# An antibody Fv against a bacterial cAMP-binding domain

The target was the cAMP-binding domain of CRP or of a regulatory subunit of cAMP-dependent protein kinases, from Pseudomonadota.

Target sequence: MIAIMLSPFFIALQNFADAKERKLAEGQVLFQQGDKVDALFLVVSGEIRLIRYQADGSSITLQRTQAGSVLAEASLYSYHYHCHALAQRATCVSALPKETVIKYLQTDPKFAFNWSGYLAREVQQARFRSELLSLKTVAARLDAWLNWQGQALPAKGEWKVLAEQLGVSAEALYREIARRS

Starting Fv, numbered sequentially along each chain: VH: EVQLVESGGGLVQPGGSLRLSCAASGFTISTSDINWVRQAPGKGLEWVGEIGSENYLGTTHYAESVKGRFTISRDDSKNSLYLQMNSLKTEDTAVYYCARGYIFLALTDDPSYYENPWGQGTTVTVSS VL: DIVMTQTPLSLSVTPGQPASISCKSSQSLKTFLGVDALNWVLQKPGQSPQRLIYEASKRDSGVPDRFSGSGSGTDFTLKISRVEAEDVGVYYCMQSLNGLTFGQGTKLEIK

Computed backbone of the complex, before any changes:
Amino acid sequence: MIAIMLSPFFIALQNFADAKERKLAEGQVLFQQGDKVDALFLVVSGEIRLIRYQADGSSITLQRTQAGSVLAEASLYSYHYHCHALAQRATCVSALPKETVIKYLQTDPKFAFNWSGYLAREVQQARFRSELLSLKTVAARLDAWLNWQGQALPAKGEWKVLAEQLGVSAEALYREIARRS
Amino acid sequence: EVQLVESGGGLVQPGGSLRLSCAASGFTISTSDINWVRQAPGKGLEWVGEIGSENYLGTTHYAESVKGRFTISRDDSKNSLYLQMNSLKTEDTAVYYCARGYIFLALTDDPSYYENPWGQGTTVTVSS
Amino acid sequence: DIVMTQTPLSLSVTPGQPASISCKSSQSLKTFLGVDALNWVLQKPGQSPQRLIYEASKRDSGVPDRFSGSGSGTDFTLKISRVEAEDVGVYYCMQSLNGLTFGQGTKLEIK
């Protein structure tokens, strides 16, 4: 587990007024591209995969969203979802009604400040992810990741998750870590 | 054991300047929003301004009646904050209090977070 | 700006009798966590203000249980079930949603 340090804001969001829990079985659709945006979602447990289908029926994964994150594709300023959201495994989400979120953005300055901070951090992570995926080697990706995360490898039981974050095979990551010791 | 102590009040002529201090003990001042509140003789409580905690980047906000004339600052090394009052007017005559703000995102296990003492105040008199 | 309106502005109460103070805000004080950013503050004669109630209904440490706060959104009430001589002073409601704003104060006296 790459230290799931739930942000104070995410923990507070779990107590959001009017939030409603939804449970999803593996493969179940949370929303489809083109559906009206009525809600934001918090991933409480499990994993949601954001995908876009290609003309040949294949899919491209745009994002994997694990516990502790908001689904960024459910934009407050979009009328329709831009991708499909599928449960990768048994998943629990908390649905935040769009209208209620907008209400508190307008009337609760501490909420608005924290929401803006969350979005800023998401932008920083997206930029780092773009940089990471442009690097050609496992070594370069691991070095960049370590520099971003404060120079420490996670526990060995979490290396499979790390490989997925680096966009490399688990075997390739394990070889690189072994080479460094 | 959470305490706030105001000081620096005195007599000053209109147009003058004065700097008030608020010293904190029992907590780290940068972890809380801190407010200045005043009370003119025979009147009710009036908010003057605030400085946000480090979680809110120390952002300051002021009442319209003092905006541009008063400045709040924080010195973490002295666990203190200050109210610099410039271009003082007779209507600024009051007892000045500093007070710890309440933060609704109390996601800490520090029990002192819920303590909200008011200091004894410091008196500012603006007269010719 | 959020305007806070208290009623009554003055109370004279026989010892042992209840007292009730109303506070109304010009807009909802509900936070995204579902709690209200409404406080009750007492200033006893010759003393500094002290908070009695926060989040509309939660008593501060050391506040006797004869004090209770209630209400939500825009309408709030402070009740004292049995007024004692030590309860004299001026009671303020105070919002803390955006800055701080105080009601006019309610002066409580013993008959």

Every structure and outcome here was computed, and none was checked by experiment.

## The VH CDR3 loop and VL CDR1

Our first round put aspartate in place of VH Ile103, a CDR3 residue with no lasting contact with the target. The calculation favored it, and this variant became the parent. The aspartate only grazed target Lys110, while VH Tyr56 gained a hydrogen bond to target Asn114 and VH Leu105 settled against that same asparagine. A negative charge near the lysine may have helped, as may a small shift of the loop.

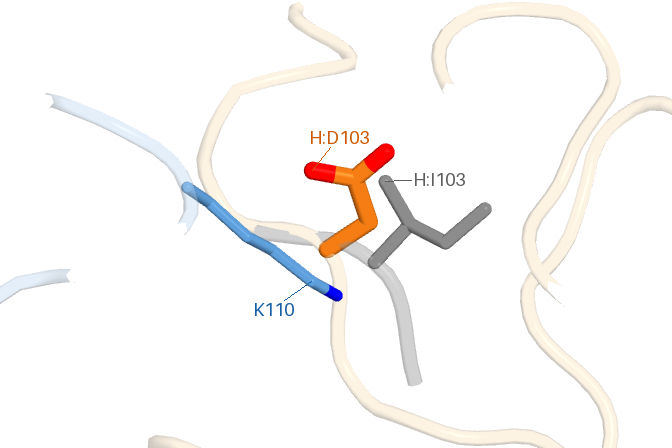
Aspartate in place of VH Ile103 near target Lys110, with the old side chain gray, the new one orange and the target blue. Throughout, dashed lines are the polar contacts of just the one model drawn; the description keeps to bonds found in a majority of the models.

Next came histidine in place of VL Phe32. This CDR1 ring lay among target Ala12, Phe16, Tyr104 and Phe111, and its backbone hydrogen-bonded to target Ala17 and Asp108. The modelled interaction got weaker. Histidine kept the backbone bonds and added a hydrogen bond to Asp108, but lost touch with Ala12. Probably one polar bond could not repay the loss of a greasy ring in such hydrophobic surroundings.

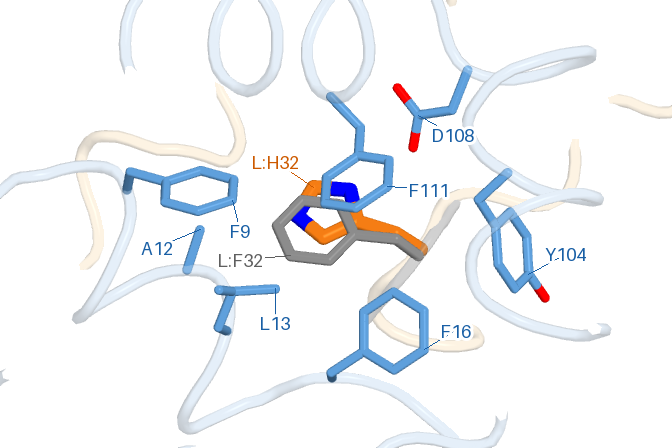
Histidine in place of VL Phe32, among target residues including Phe16, Tyr104, Asp108 and Phe111.

## VH CDR2 and CDR3

Then we had isoleucine in place of VH Asn55, which just brushed target Phe113 from CDR2. This mutation was disfavored by the calculation. Isoleucine made only glancing contact with target Phe113 and Asn114, and the contacts did not explain the loss.

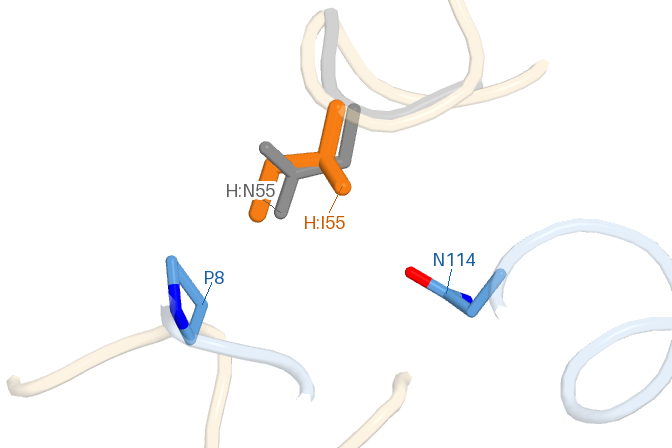
Isoleucine in place of VH Asn55, with target Pro8 and Asn114.

What about arginine in place of VH Phe104, a CDR3 ring resting against target Asp108? The modelled interaction was essentially unchanged, and the parent stayed. You might have expected a salt bridge, but arginine found no stable partner. The phenylalanine contact had apparently contributed little.

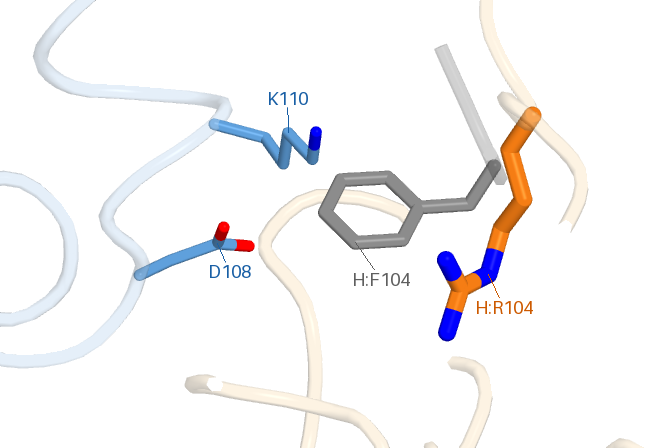
Arginine in place of VH Phe104, with target Asp108 and Lys110.

## Along VL CDR1

The following round put aspartate in place of VL Thr31, whose backbone hydrogen-bonded to target Tyr104. The calculation strongly disfavored it. The Fv could no longer be placed reliably on the target, so there were no new contacts to read. Repulsion from nearby target Asp108 was one possibility, and a disturbed loop around VL Phe32 was another.

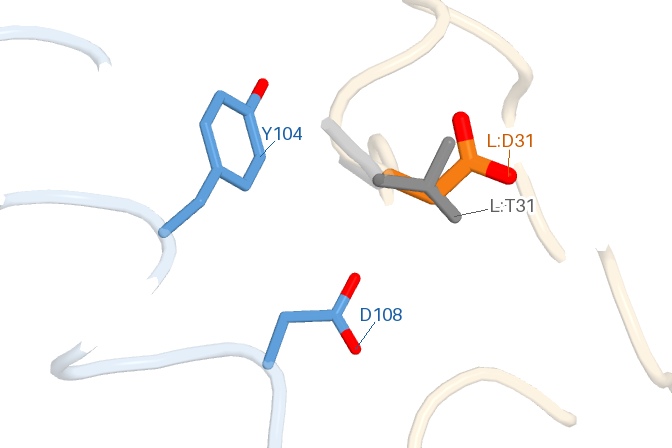
Aspartate in place of VL Thr31, with target Tyr104 and Asp108.

Further along the loop came leucine in place of VL Ala37, which had no persistent contact with the target. The modelled interaction got stronger, and the leucine joined VH Asp103 in the parent. It made no steady contact either, but VL Leu97 now reached target Pro109, while VH Leu105 left target Asn114. The benefit was presumably indirect, perhaps from the larger side chain bracing neighboring loops.

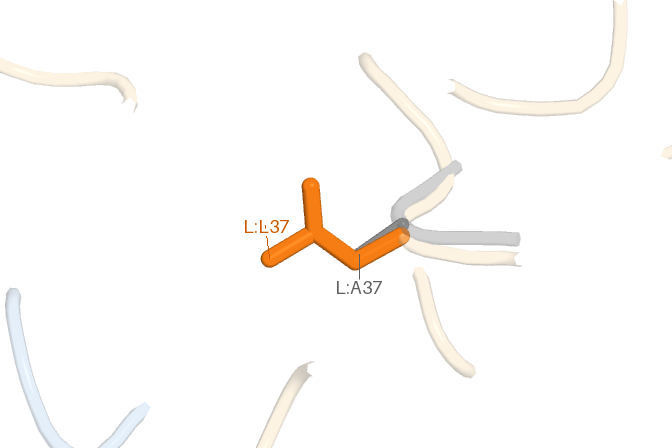
Leucine in place of VL Ala37, with no target residue near enough to show.

## The later stretch of VH CDR3

Back on VH, we saw valine in place of Leu107, which leaned on Pro8 and Ile11 in a target helix. The calculation had no real preference, so leucine remained. The shorter valine lost steady contact with the target, suggesting that those contacts carried little weight.

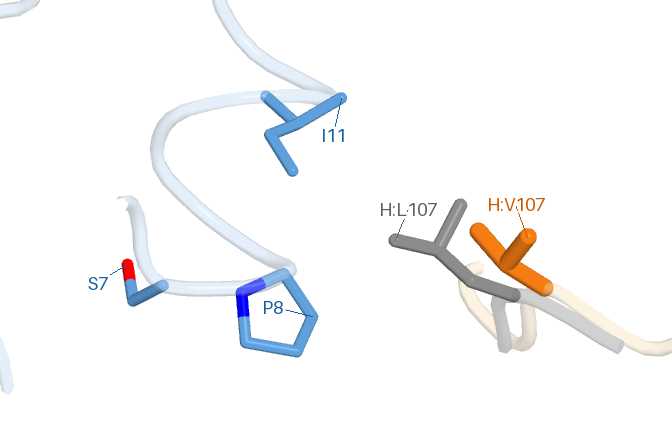
Valine in place of VH Leu107, with target Ser7, Pro8 and Ile11.

Next door, serine went in place of VH Thr108, a residue with no regular partner on the target. The modelled interaction held level, and the parent was retained. Serine also stayed clear of the target, and VH Leu107 slipped off target Pro8, another sign that this contact was dispensable.

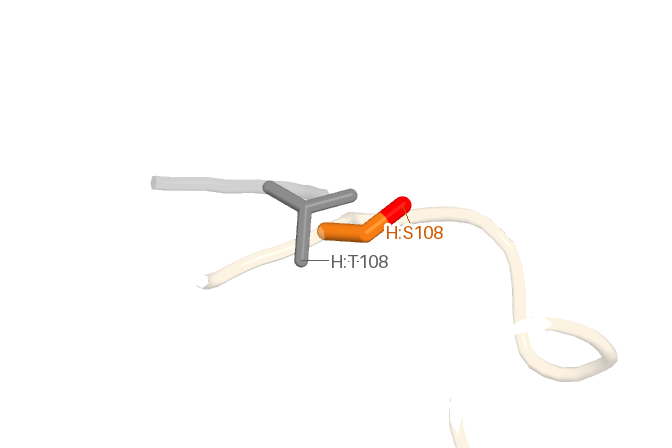
Serine in place of VH Thr108, with no target residue within drawing distance.

## VH CDR1 and target Lys110

Now consider tyrosine in place of VH Asp33, which formed a salt bridge with target Lys110. The mutation was neither favored nor disfavored, and it was not kept. Tyrosine lay against the lysine, and VH Asp103 and Leu105 closed in on it too. Lysine has a long hydrocarbon stem, so packing may have made up for the lost charge pair.

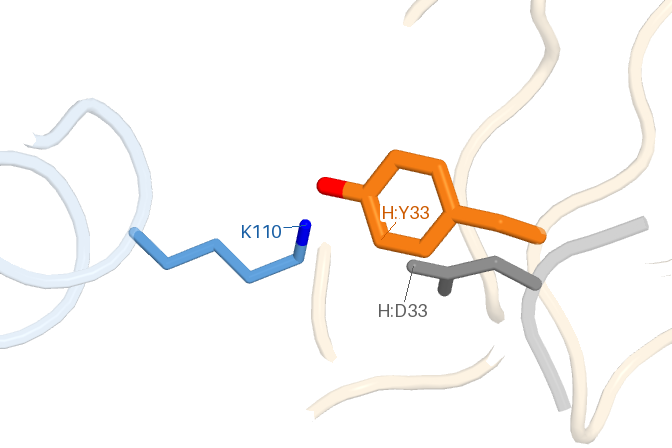
Tyrosine in place of VH Asp33, beside target Lys110.

Another round put glutamine in place of the same salt-bridging VH Asp33. Again the calculation saw little difference, and aspartate stayed. Glutamine scarcely reached target Lys110, while VH Asp103 moved against it. That second aspartate may have covered for the first.

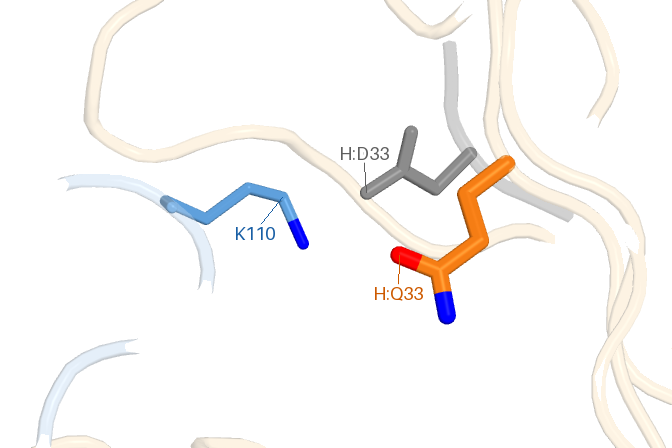
Glutamine in place of VH Asp33, beside target Lys110.

## Around target Tyr104 and Asp108

We returned to VL with tryptophan in place of Thr31, the residue whose backbone bonded to target Tyr104. The modelled interaction became much weaker, and no trustworthy arrangement of the complex emerged. Since a small acid and a large aromatic both fared badly, charge alone was an unlikely explanation. More plausibly, threonine supported a loop shape that neither could maintain.

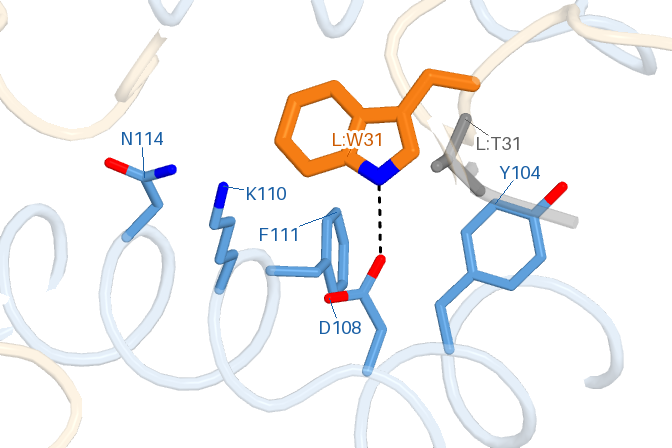
Tryptophan in place of VL Thr31, with target Tyr104, Asp108, Lys110, Phe111 and Asn114.

Then came tryptophan in place of VL Phe32, which in this parent touched target Ala12, Leu13, Phe16, Tyr104 and Phe111. The calculation disfavored the mutation. Tryptophan kept those neighbors and added target Phe9, but the backbone bond to target Asp108 disappeared. In VL CDR3, Leu97 lost target Asp108 and Pro109, and Asn98 also lost Pro109. The bigger ring seemed to fit at the expense of the adjoining interface.

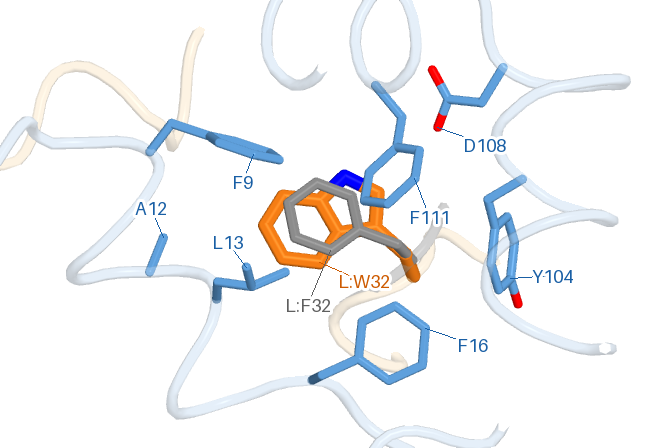
Tryptophan in place of VL Phe32, among target residues including Phe9, Phe16, Tyr104 and Asp108.

The next mutation was tyrosine in place of VH Phe104, whose ring by then rested on target Lys110. The modelled interaction grew stronger, and tyrosine was carried into the parent. It lay against target Asp108 and hydrogen-bonded to it. VH Asp103 and Leu105 drew against Lys110, and VH Leu107 traded target Pro8 for Ala12. Meanwhile VL Phe32 lost Ala12, and VL Thr31 lost its backbone bond to target Tyr104.

The likely advantage was a hydroxyl held toward the carboxylate by a rigid ring, where flexible arginine had never settled. Notice also that VL Thr31's bond proved expendable, which fit the idea that it mattered for loop shape.

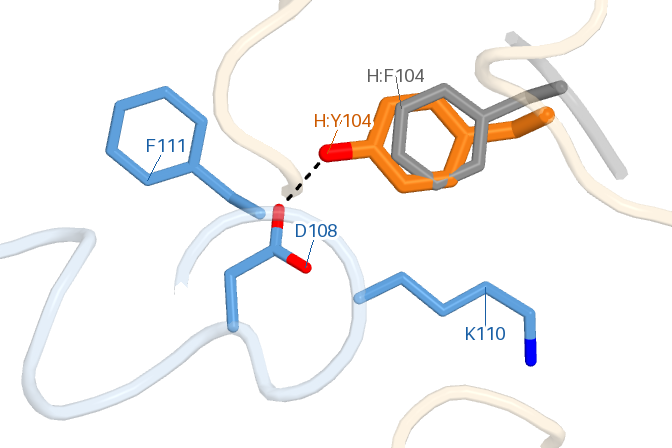
Tyrosine in place of VH Phe104, with target Asp108, Lys110 and Phe111.

On this new parent, tryptophan again went in place of VL Phe32, now surrounded by target Leu13, Phe16, Leu96, Tyr104 and Phe111. The result was a weaker modelled interaction. Tryptophan reached target Phe9 and Ala12 and made a backbone bond to Ala17, but gave up Leu96 and the bond to Asp108. Among other shifts, VH Tyr104 stopped packing against Asp108, and VL Leu97 left target Pro109. Once more, extra bulk appeared to loosen the neighboring contacts.

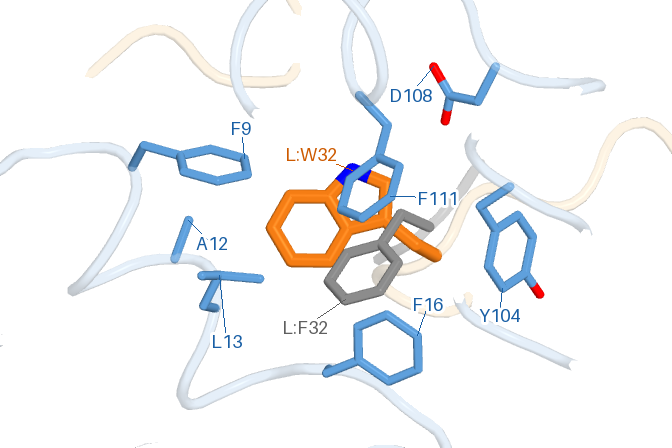
Tryptophan in place of VL Phe32, with target residues including Ala12, Leu13, Phe16 and Phe111.

## VH CDR1 revisited

We then had tryptophan in place of VH Asp33, still paired with target Lys110. The calculation rated the two about equally, and the parent stood. The indole rested on the lysine, apparently exchanging a salt bridge for packing much as tyrosine had.

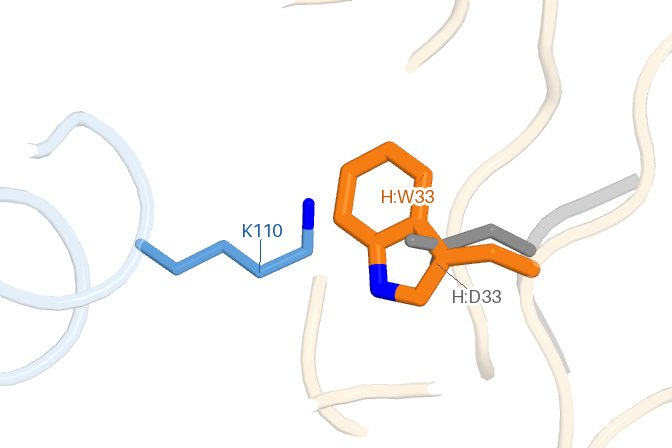
Tryptophan in place of VH Asp33, beside target Lys110.

## The interface as a whole

The best design carried aspartate in place of VH Ile103, tyrosine in place of VH Phe104 and leucine in place of VL Ala37. The calculation favored it over the start by a wide margin, and its interface was predicted with confidence.

Its sequence: VH: EVQLVESGGGLVQPGGSLRLSCAASGFTISTSDINWVRQAPGKGLEWVGEIGSENYLGTTHYAESVKGRFTISRDDSKNSLYLQMNSLKTEDTAVYYCARGYDYLALTDDPSYYENPWGQGTTVTVSS VL: DIVMTQTPLSLSVTPGQPASISCKSSQSLKTFLGVDLLNWVLQKPGQSPQRLIYEASKRDSGVPDRFSGSGSGTDFTLKISRVEAEDVGVYYCMQSLNGLTFGQGTKLEIK

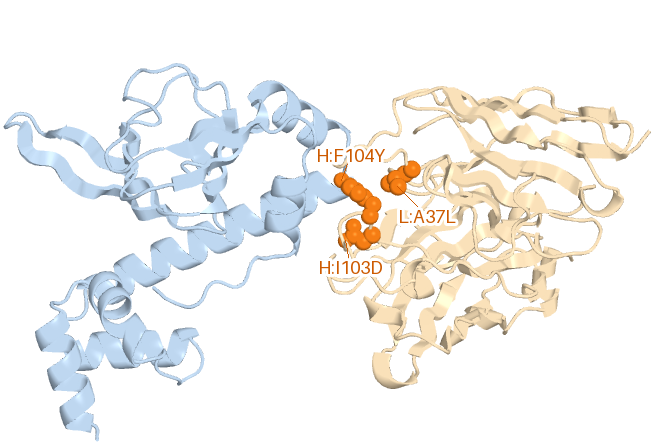
The final complex, with the target pale blue, the Fv pale orange and the side chains that differ from the start as orange spheres.

So what did this target want from a binder? The predictions favored phenylalanine at VL 32, set among target Leu13, Phe16, Leu96, Tyr104 and Phe111, with threonine beside it at VL 31. Around target Asp108 and Lys110, they favored a hydrogen-bonding aromatic at VH 104 and a small acid at VH 103. Away from direct contact, they preferred leucine to alanine at VL 37.

VH Tyr56 and Leu57 covered target Phe113, and VL Leu97 and Asn98 covered target Pro109, though none of these was varied. VH 33 accepted acidic, amide and aromatic side chains, and VH 107 and 108 tolerated trimming. What the predictions argued against was a more polar or larger ring at VL 32, isoleucine at VH 55 and, above all, an acid or a bulky aromatic at VL 31.